# Designing a minibinder against a PC-esterase domain protein

The target is PC-esterase domain-containing protein 1A-like from Percomorphaceae, or possibly one domain of it. Its binding site spans helices and loops, with aromatic and aliphatic side chains set among charged ones.

Target sequence: MDTFVMQSQARQLLHNKFVLVLGGSVQRSMYKDLVLLLQRDKFLTLPQLKSKGEFSFEQDRLVEGGRLGPLTNGTGYREVRQYHSDHHLLRFYFLTRIYSPYMESILEDLREGLKPDVVIVSSCVWDITRYGPECLEQYKENLHKFFSQIKALVGRDCLMLWTLAMPLAKKIKGGFLVPEVSHLAPSLCYDLIEANFYCSQLADAYGLDVLDLHFHFRFSLQHRMPDGVHWDALAHRRISSLLLGHAADAWGVHLHAPPLSSRTSSSGLQRRLWTTPQT

Starting binder, a helical design of 90 residues: MIEEFIESLEEDLDDVEDILKVMAKINNDEILIELQVELDELVEELEETKKDYEENEEDDEEIQKKLENIFEKLMELYHKLFGIYHRYRR

A model of the two together, with the target as the first chain:
Amino acid sequence: MDTFVMQSQARQLLHNKFVLVLGGSVQRSMYKDLVLLLQRDKFLTLPQLKSKGEFSFEQDRLVEGGRLGPLTNGTGYREVRQYHSDHHLLRFYFLTRIYSPYMESILEDLREGLKPDVVIVSSCVWDITRYGPECLEQYKENLHKFFSQIKALVGRDCLMLWTLAMPLAKKIKGGFLVPEVSHLAPSLCYDLIEANFYCSQLADAYGLDVLDLHFHFRFSLQHRMPDGVHWDALAHRRISSLLLGHAADAWGVHLHAPPLSSRTSSSGLQRRLWTTPQT
Amino acid sequence: MIEEFIESLEEDLDDVEDILKVMAKINNDEILIELQVELDELVEELEETKKDYEENEEDDEEIQKKLENIFEKLMELYHKLFGIYHRYRR
């Protein structure tokens, strides 16, 4: 399917599901697009994409961190968001590392509370850059710790989805690449690809599903923002569509085709670009 | 326009080269050697097209068509790599 998921499909599919999103700023935008899609047939605006730590986004709630505390670009940054309505529940935790004492606290929150029906998780760029010269070996150890502990915690029916890191530009402009790690920039594209292969193999070995966003977005670079890291609203709606399509397939739910008022070729190999949506 | 397309293709070719390099470290499958040859040919095609553009030997419409053909071949190559990659993960 080469069209976006409709609001009604998203609302029906996620009815009475708890969706947990774990990751960095790209995953925060994934969370935001899902929250928006569940409420309105609209796309994220540029200010909404760029905002972090705000008290509320589209009737969600800042639960912890963000503007409730000091805003920082460091490894101590925290942001927990939740959207709760009568039939939909989404929660987002900002991560700077896949496993840490902080992740242990997140796992404890889940153990003591409602178990998720869907976990969407990614952690890579911070893990392979910000944690010192041993970071790659520690990342491998931390992935094992995370996969084994989250798997033991969630129910057998929980859909666990590891999303591979999206393609980075060669020239990156953004806060995560601070001066202390700027020397890593030349090799980061290669290191990301290598990490994605390792994560994909390991996640599969632990029984997690993998969504290869590197593959899906390689030839859609016009939707990557000038900072070389973040993606526009159309890309995030495409991500939402891939996530929901995967969940529908996993649950045996057929998503209905959009109304016939628009017709596009649906050859997977012939599709090169998405069109900009009408405003 | 054409300059941006060339830069995008160069980035795409570099990404596919990196994927092949990582896969070659994992497996000695002969198919990867064949795909490396295909990639090298696309790199040569792009370099020739860049030269034709820089020397004004062809109009922009012809350059655009050549770039689009390279893009389509690269997409086919990338999908072959993706299919092989999934077979390795099982």

The binder's first helix lies along target Tyr190, Ile193 and Phe197 and presents acidic groups to Lys170, Arg218 and Arg224. Its third helix meets target Phe197, Phe215 and Phe219. Throughout, residues numbered above 90 belong to the target and the rest to the binder.

All structures and outcomes here are computed predictions, not laboratory measurements. Each variant is made from and compared with its parent, the best design up to that point.

## 1. M23P and M75R

In the starting binder, Met23 rests against target Phe197 and Met75 against Phe219. Introducing M23P and M75R greatly lowers the predicted affinity, and neither is kept.

The variant cannot be placed reliably on the target, so its contacts are unknown. Proline may disrupt the first helix, and arginine may be repelled by nearby target arginines, but their effects cannot be separated.

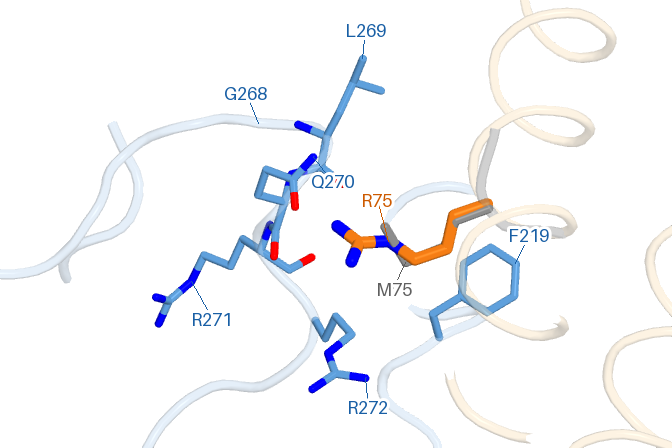
M75R, overlaid on the parent's pose near target Phe219, Arg271 and Arg272, with the old side chain gray, the new one orange and target residues blue. The close-ups each come from a single predicted structure, whose polar contacts are dashed; the discussion ignores those that don't recur across predictions.

## 2. I26G and Y85L

Binder Ile26 and Tyr85 both touch target Phe197, and Tyr85 also hydrogen-bonds to Ser200. Compared with the parent, the binder carrying I26G and Y85L shows a large loss of predicted affinity, so the parent stays.

Again no dependable binding arrangement emerges. Both mutations shrink side chains around Phe197, and glycine also tends to destabilize helices. Either effect could contribute.

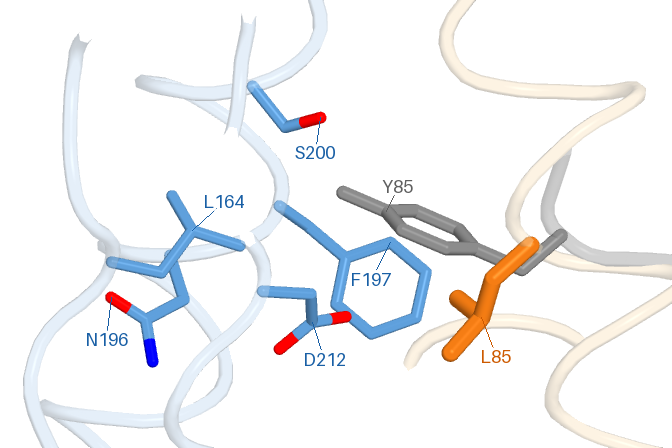
Y85L, overlaid on the parent's pose near target Phe197 and Ser200.

## 3. H79Y

Binder His79 lies against target Phe215. The predicted effect of H79Y on binding is about neutral, and His79 is retained.

Tyrosine keeps that contact, reaches target Gly268, Leu269 and Gln270, and hydrogen-bonds to the Gln270 backbone. The contacts do not explain why these additions bring no clear benefit.

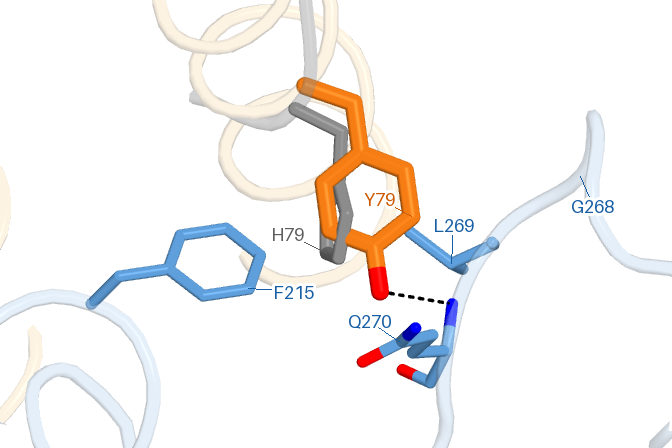
H79Y beside target Phe215, Gly268, Leu269 and Gln270.

## 4. I19H and M75E

Binder Ile19 contacts target Ile193 and Phe197, while Met75 contacts Phe219. With I19H and M75E, the design is predicted to be a better binder, and it becomes the parent.

His19 touches only Ile193, and Glu75 remains against Phe219. Elsewhere, the Tyr88 backbone gains a hydrogen bond to target Gln201, while Glu11 and Asp12 lose their salt bridges to Arg218. Glutamate plausibly suits the nearby target Arg271 and Arg272, although neither mutation can be credited alone.

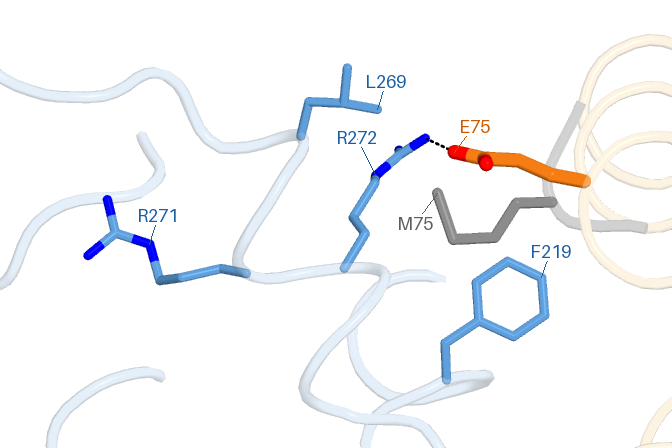
M75E beside target Phe219, Arg271 and Arg272.

## 5. K21R

Binder Lys21 leans on target Tyr190. With K21R applied, binding is expected to be roughly maintained, and the parent is unchanged.

Arginine makes the same contact, probably because either long, positively charged side chain can lie against the aromatic ring.

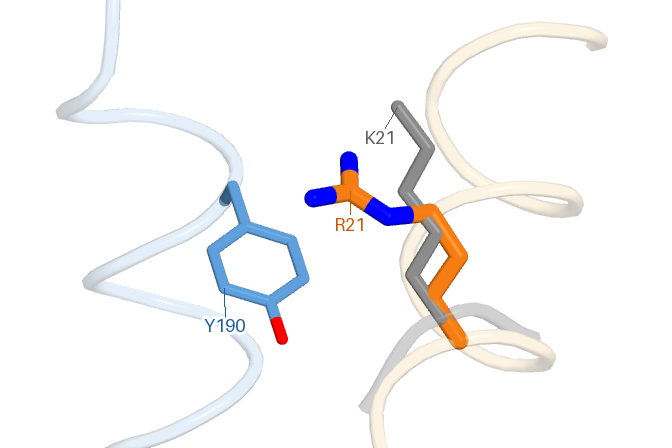
K21R beside target Tyr190.

## 6. D15N

Asp15, in the binder's first helix, hydrogen-bonds to target His214. Introducing D15N sharply lowers the predicted affinity, so aspartate stays.

Asn15 only grazes His214, Arg218 and Leu221. Binder Asp14 also loses its packing against Lys170, though Tyr78 gains contact with Phe215. Since asparagine is nearly the same size as aspartate, the loss points to the carboxylate, which can accept the hydrogen bond while complementing nearby Arg218.

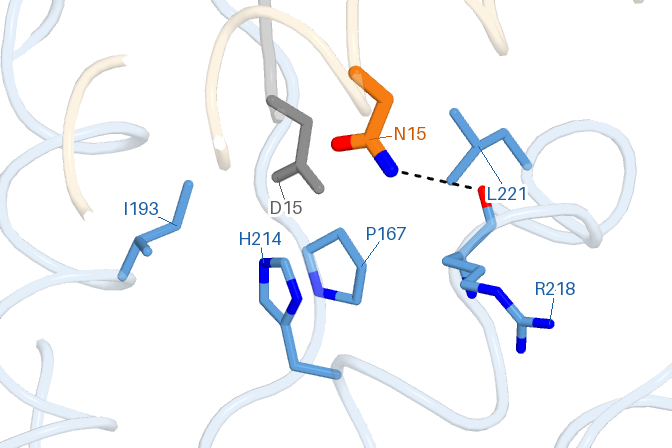
D15N beside target His214, Arg218 and Leu221.

## 7. H19I and I26V

Binder His19 touches target Ile193, and Ile26 touches Phe197. Relative to the parent, the variant carrying H19I and I26V shows a loss of computed affinity and is set aside.

The restored Ile19 merely brushes Ile193 and His214, and Val26 makes no consistent contact. Binder Asp18 gains a salt bridge to Lys170 as Asp14 loses its packing there. Valine may be too short to reach Phe197, but removing histidine could also matter.

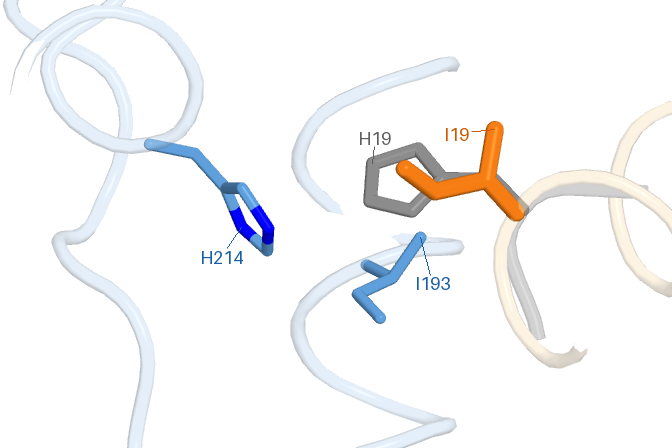
H19I beside target Ile193 and His214.

## 8. E11Y and H19R

Binder Glu11 contacts target Leu221 and forms a salt bridge with Arg224, while His19 meets Ile193. The modelled effect of E11Y and H19R, judged against the parent, is about neutral, and neither is adopted.

Tyr11 spreads across Pro167, Leu168, Lys170, Leu221 and Arg224 and hydrogen-bonds to the Leu168 backbone. Arg19 stays on Ile193 and bonds to His214, while Asp15 loses its own bond to that histidine. The new interactions may simply offset the lost ones.

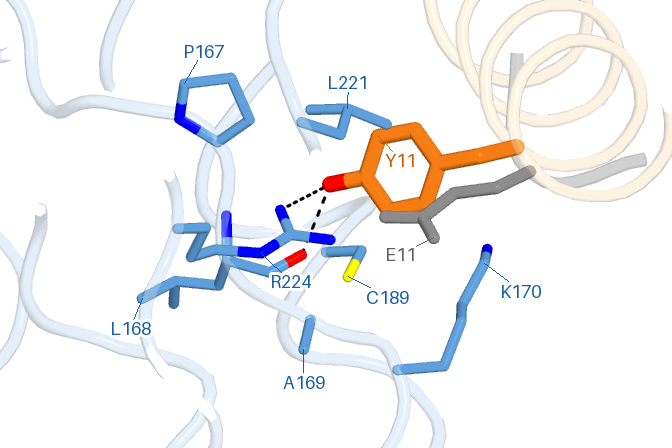
E11Y among target Pro167, Leu168, Lys170, Leu221 and Arg224.

## 9. F82L

Phe82, in the binder's third helix, sits against target Phe215. The F82L variant is predicted to bind on par with the parent, which is retained.

Leucine still reaches Phe215, suggesting that this hydrophobic contact needs no aromatic ring. Elsewhere, Asp12 and Asp15 gain salt bridges to target Arg218, and Val22 loses contact with Ile193.

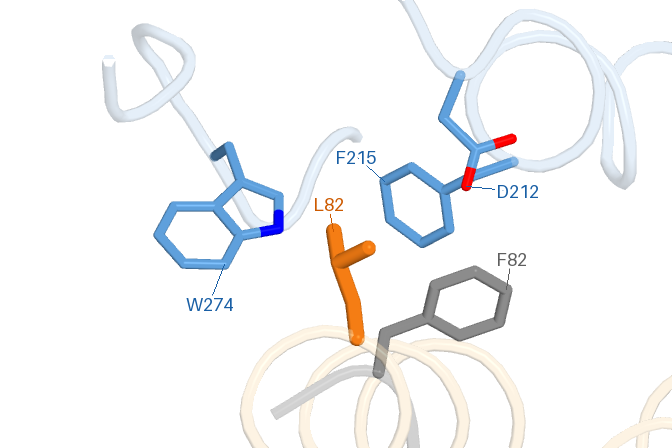
F82L near target Asp212, Phe215 and Trp274.

## 10. Y85W

In the current parent, binder Tyr85 rests on target Phe197. With Y85W applied, predicted binding is enhanced, and the mutation is carried forward.

Trp85 touches both Ile193 and Phe197, so its larger ring probably covers this hydrophobic patch more fully. Other shifts may contribute: Glu11 and Asp12 regain salt bridges to target Arg218, and Asp15 settles against it, although the bond from Tyr88 to Gln201 disappears.

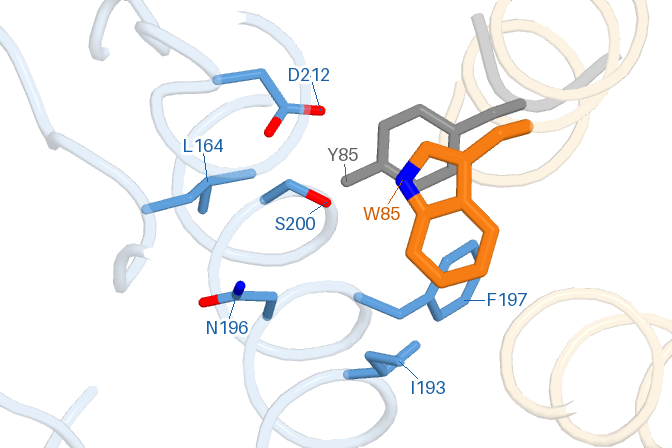
Y85W beside target Ile193, Phe197 and Ser200.

## 11. D12W and E68L

Binder Asp12 forms a salt bridge with target Arg218 and touches Phe219, whereas Glu68 has no stable target contact. Introducing D12W and E68L raises the predicted affinity, and this variant becomes the parent.

Trp12 hydrogen-bonds to the Arg218 backbone and nestles against Phe219, Leu221 and Gln270. Leu68 meets Thr275. Binder Glu4 and Gln64 now engage Trp274, and Phe71 reaches Ser267. Broader packing appears to outweigh the loss of salt bridges to Arg218, though each mutation's share is unresolved.

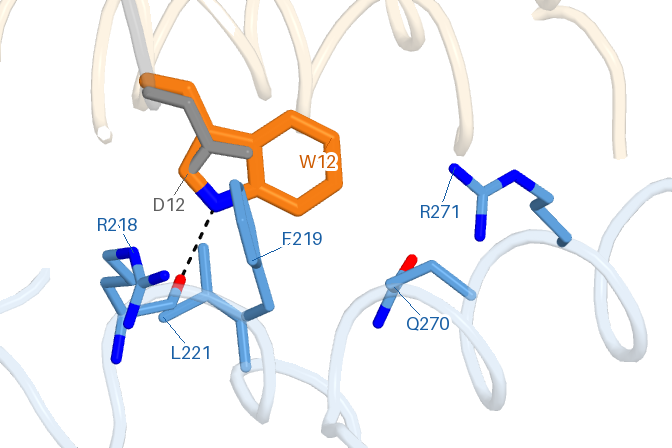
D12W among target Arg218, Phe219, Leu221 and Gln270.

## 12. D15F and I26W

Binder Asp15 hydrogen-bonds to target His214, and Ile26 contacts Phe197. Compared with the parent, the binder carrying D15F and I26W shows a loss of predicted affinity, and both mutations are dropped.

Phe15 contacts Pro167, His214, Arg218 and Leu221, while Trp26 stays on Phe197. As with D15N, losing the carboxylate is a likely cause, although the added bulk at position 26 may play a part.

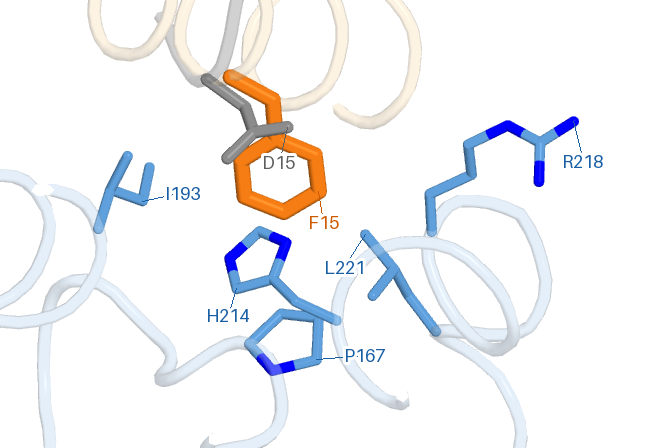
D15F among target Pro167, His214, Arg218 and Leu221.

## 13. K21F and F71R

Binder Lys21 touches target Tyr190, while Phe71 fits among Phe219, Ser267, Gln270 and Arg271. The computed effect of K21F and F71R on binding is a large reduction, so the parent stands.

Phe21 remains on Tyr190, but Arg71 finds no steady partner. The contacts of Glu4 with Trp274 and Trp12 with Gln270 also vanish, as does the salt bridge from Asp14 to Lys170. F71R seems the likelier cause, since it trades a well-packed ring for a positive charge near Arg271, but it is not tested alone.

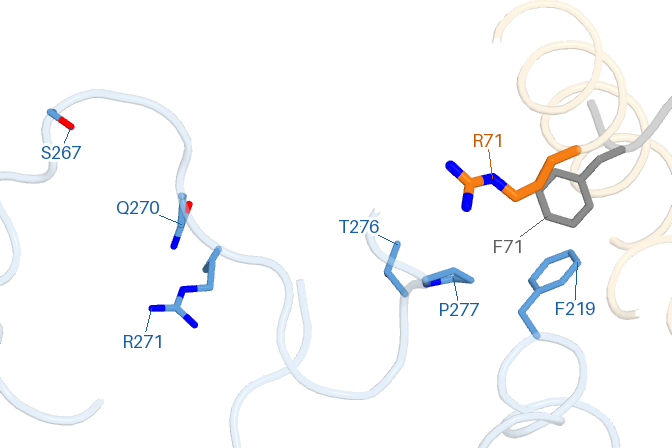
F71R near target Phe219, Ser267, Gln270 and Arg271.

## 14. W12R and D15P

Binder Trp12 bonds to the target's Arg218 backbone and contacts Phe219, Leu221 and Gln270, while Asp15 bonds to His214. With W12R and D15P, the design is predicted to be a far poorer binder and is discarded.

The binder shifts on the target. Arg12 touches Phe219 and bonds to its backbone, Pro15 scarcely reaches Arg218, and Glu4 and Phe5 part from Trp274. Lost ring packing, a missing carboxylate and helix distortion by proline are all plausible contributors.

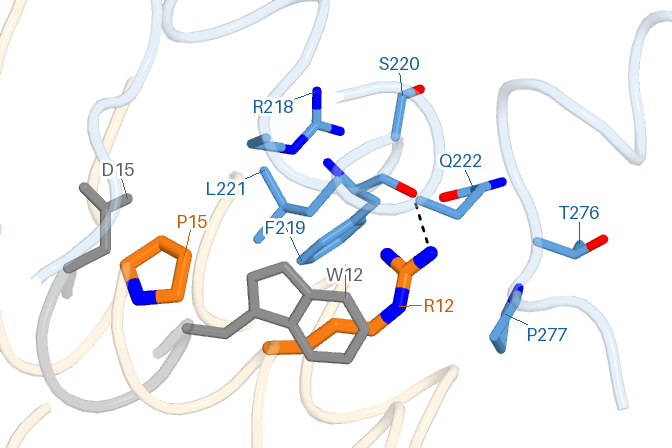
W12R and D15P near target Arg218, Phe219 and Leu221.

## 15. D18N and Q64K

Binder Asp18 lies against target Tyr190 and Ile193, and Gln64 hydrogen-bonds to the Trp274 backbone. With D18N and Q64K applied, binding is expected to be about maintained, and the parent is kept.

Asn18 preserves both contacts, suggesting that shape matters more than charge here. Lys64 only skims Trp274, and Asp14 loses its salt bridge to Lys170. A new hydrogen bond from the Arg89 backbone to target Gln201 may compensate.

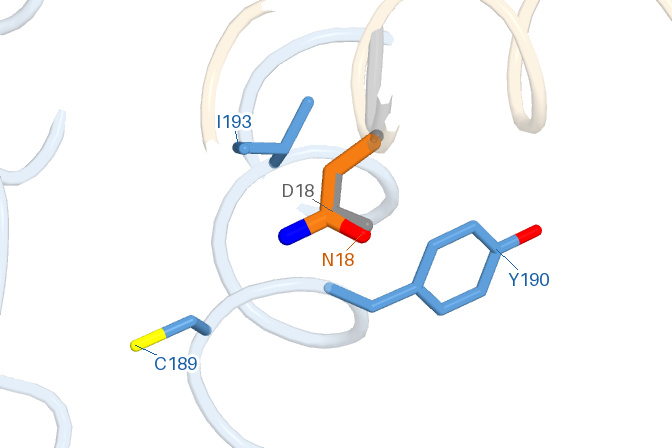
D18N beside target Cys189, Tyr190 and Ile193.

## The resulting design and the target's preferences

The best design is variant 11, which carries D12W, I19H, E68L, M75E and Y85W. It is predicted to bind far better than the starting design, and its interface is modelled with confidence.

Final sequence: MIEEFIESLEEWLDDVEDHLKVMAKINNDEILIELQVELDELVEELEETKKDYEENEEDDEEIQKKLLNIFEKLEELYHKLFGIWHRYRR

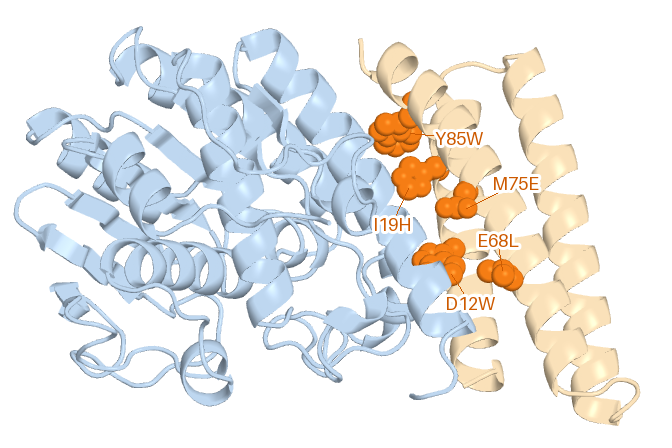
The final complex, with the target pale blue, the binder pale orange and the side chains that differ from the start as orange spheres.

The predictions favor a binder whose helices cover two hydrophobic regions. Target Ile193 and Phe197 favor a large aromatic at binder position 85, where tryptophan improves on tyrosine, with Val22 and Ile26 adding aliphatic contacts. Around target Phe219, the favored arrangement has aromatics at 12, 71 and 78, with Leu68 reaching Thr275. Trp12 and Leu68 are supported only as a pair, as are His19 and Glu75.

Among polar contacts, the clearest preference is for aspartate at 15, facing target His214. In the final model, Glu75 pairs with target Arg271, Glu11 with Arg224 and Asp14 with Lys170. There is latitude at 21 for lysine or arginine, at 79 for histidine or tyrosine, and at 82 for phenylalanine or leucine.

The predictions argue against removing the carboxylate at 15. Less directly, because the evidence comes from paired mutations, they also disfavor proline in the first helix, smaller side chains at 26 or 85, and arginine at 12, 71 or 75, where the target already carries positive charge.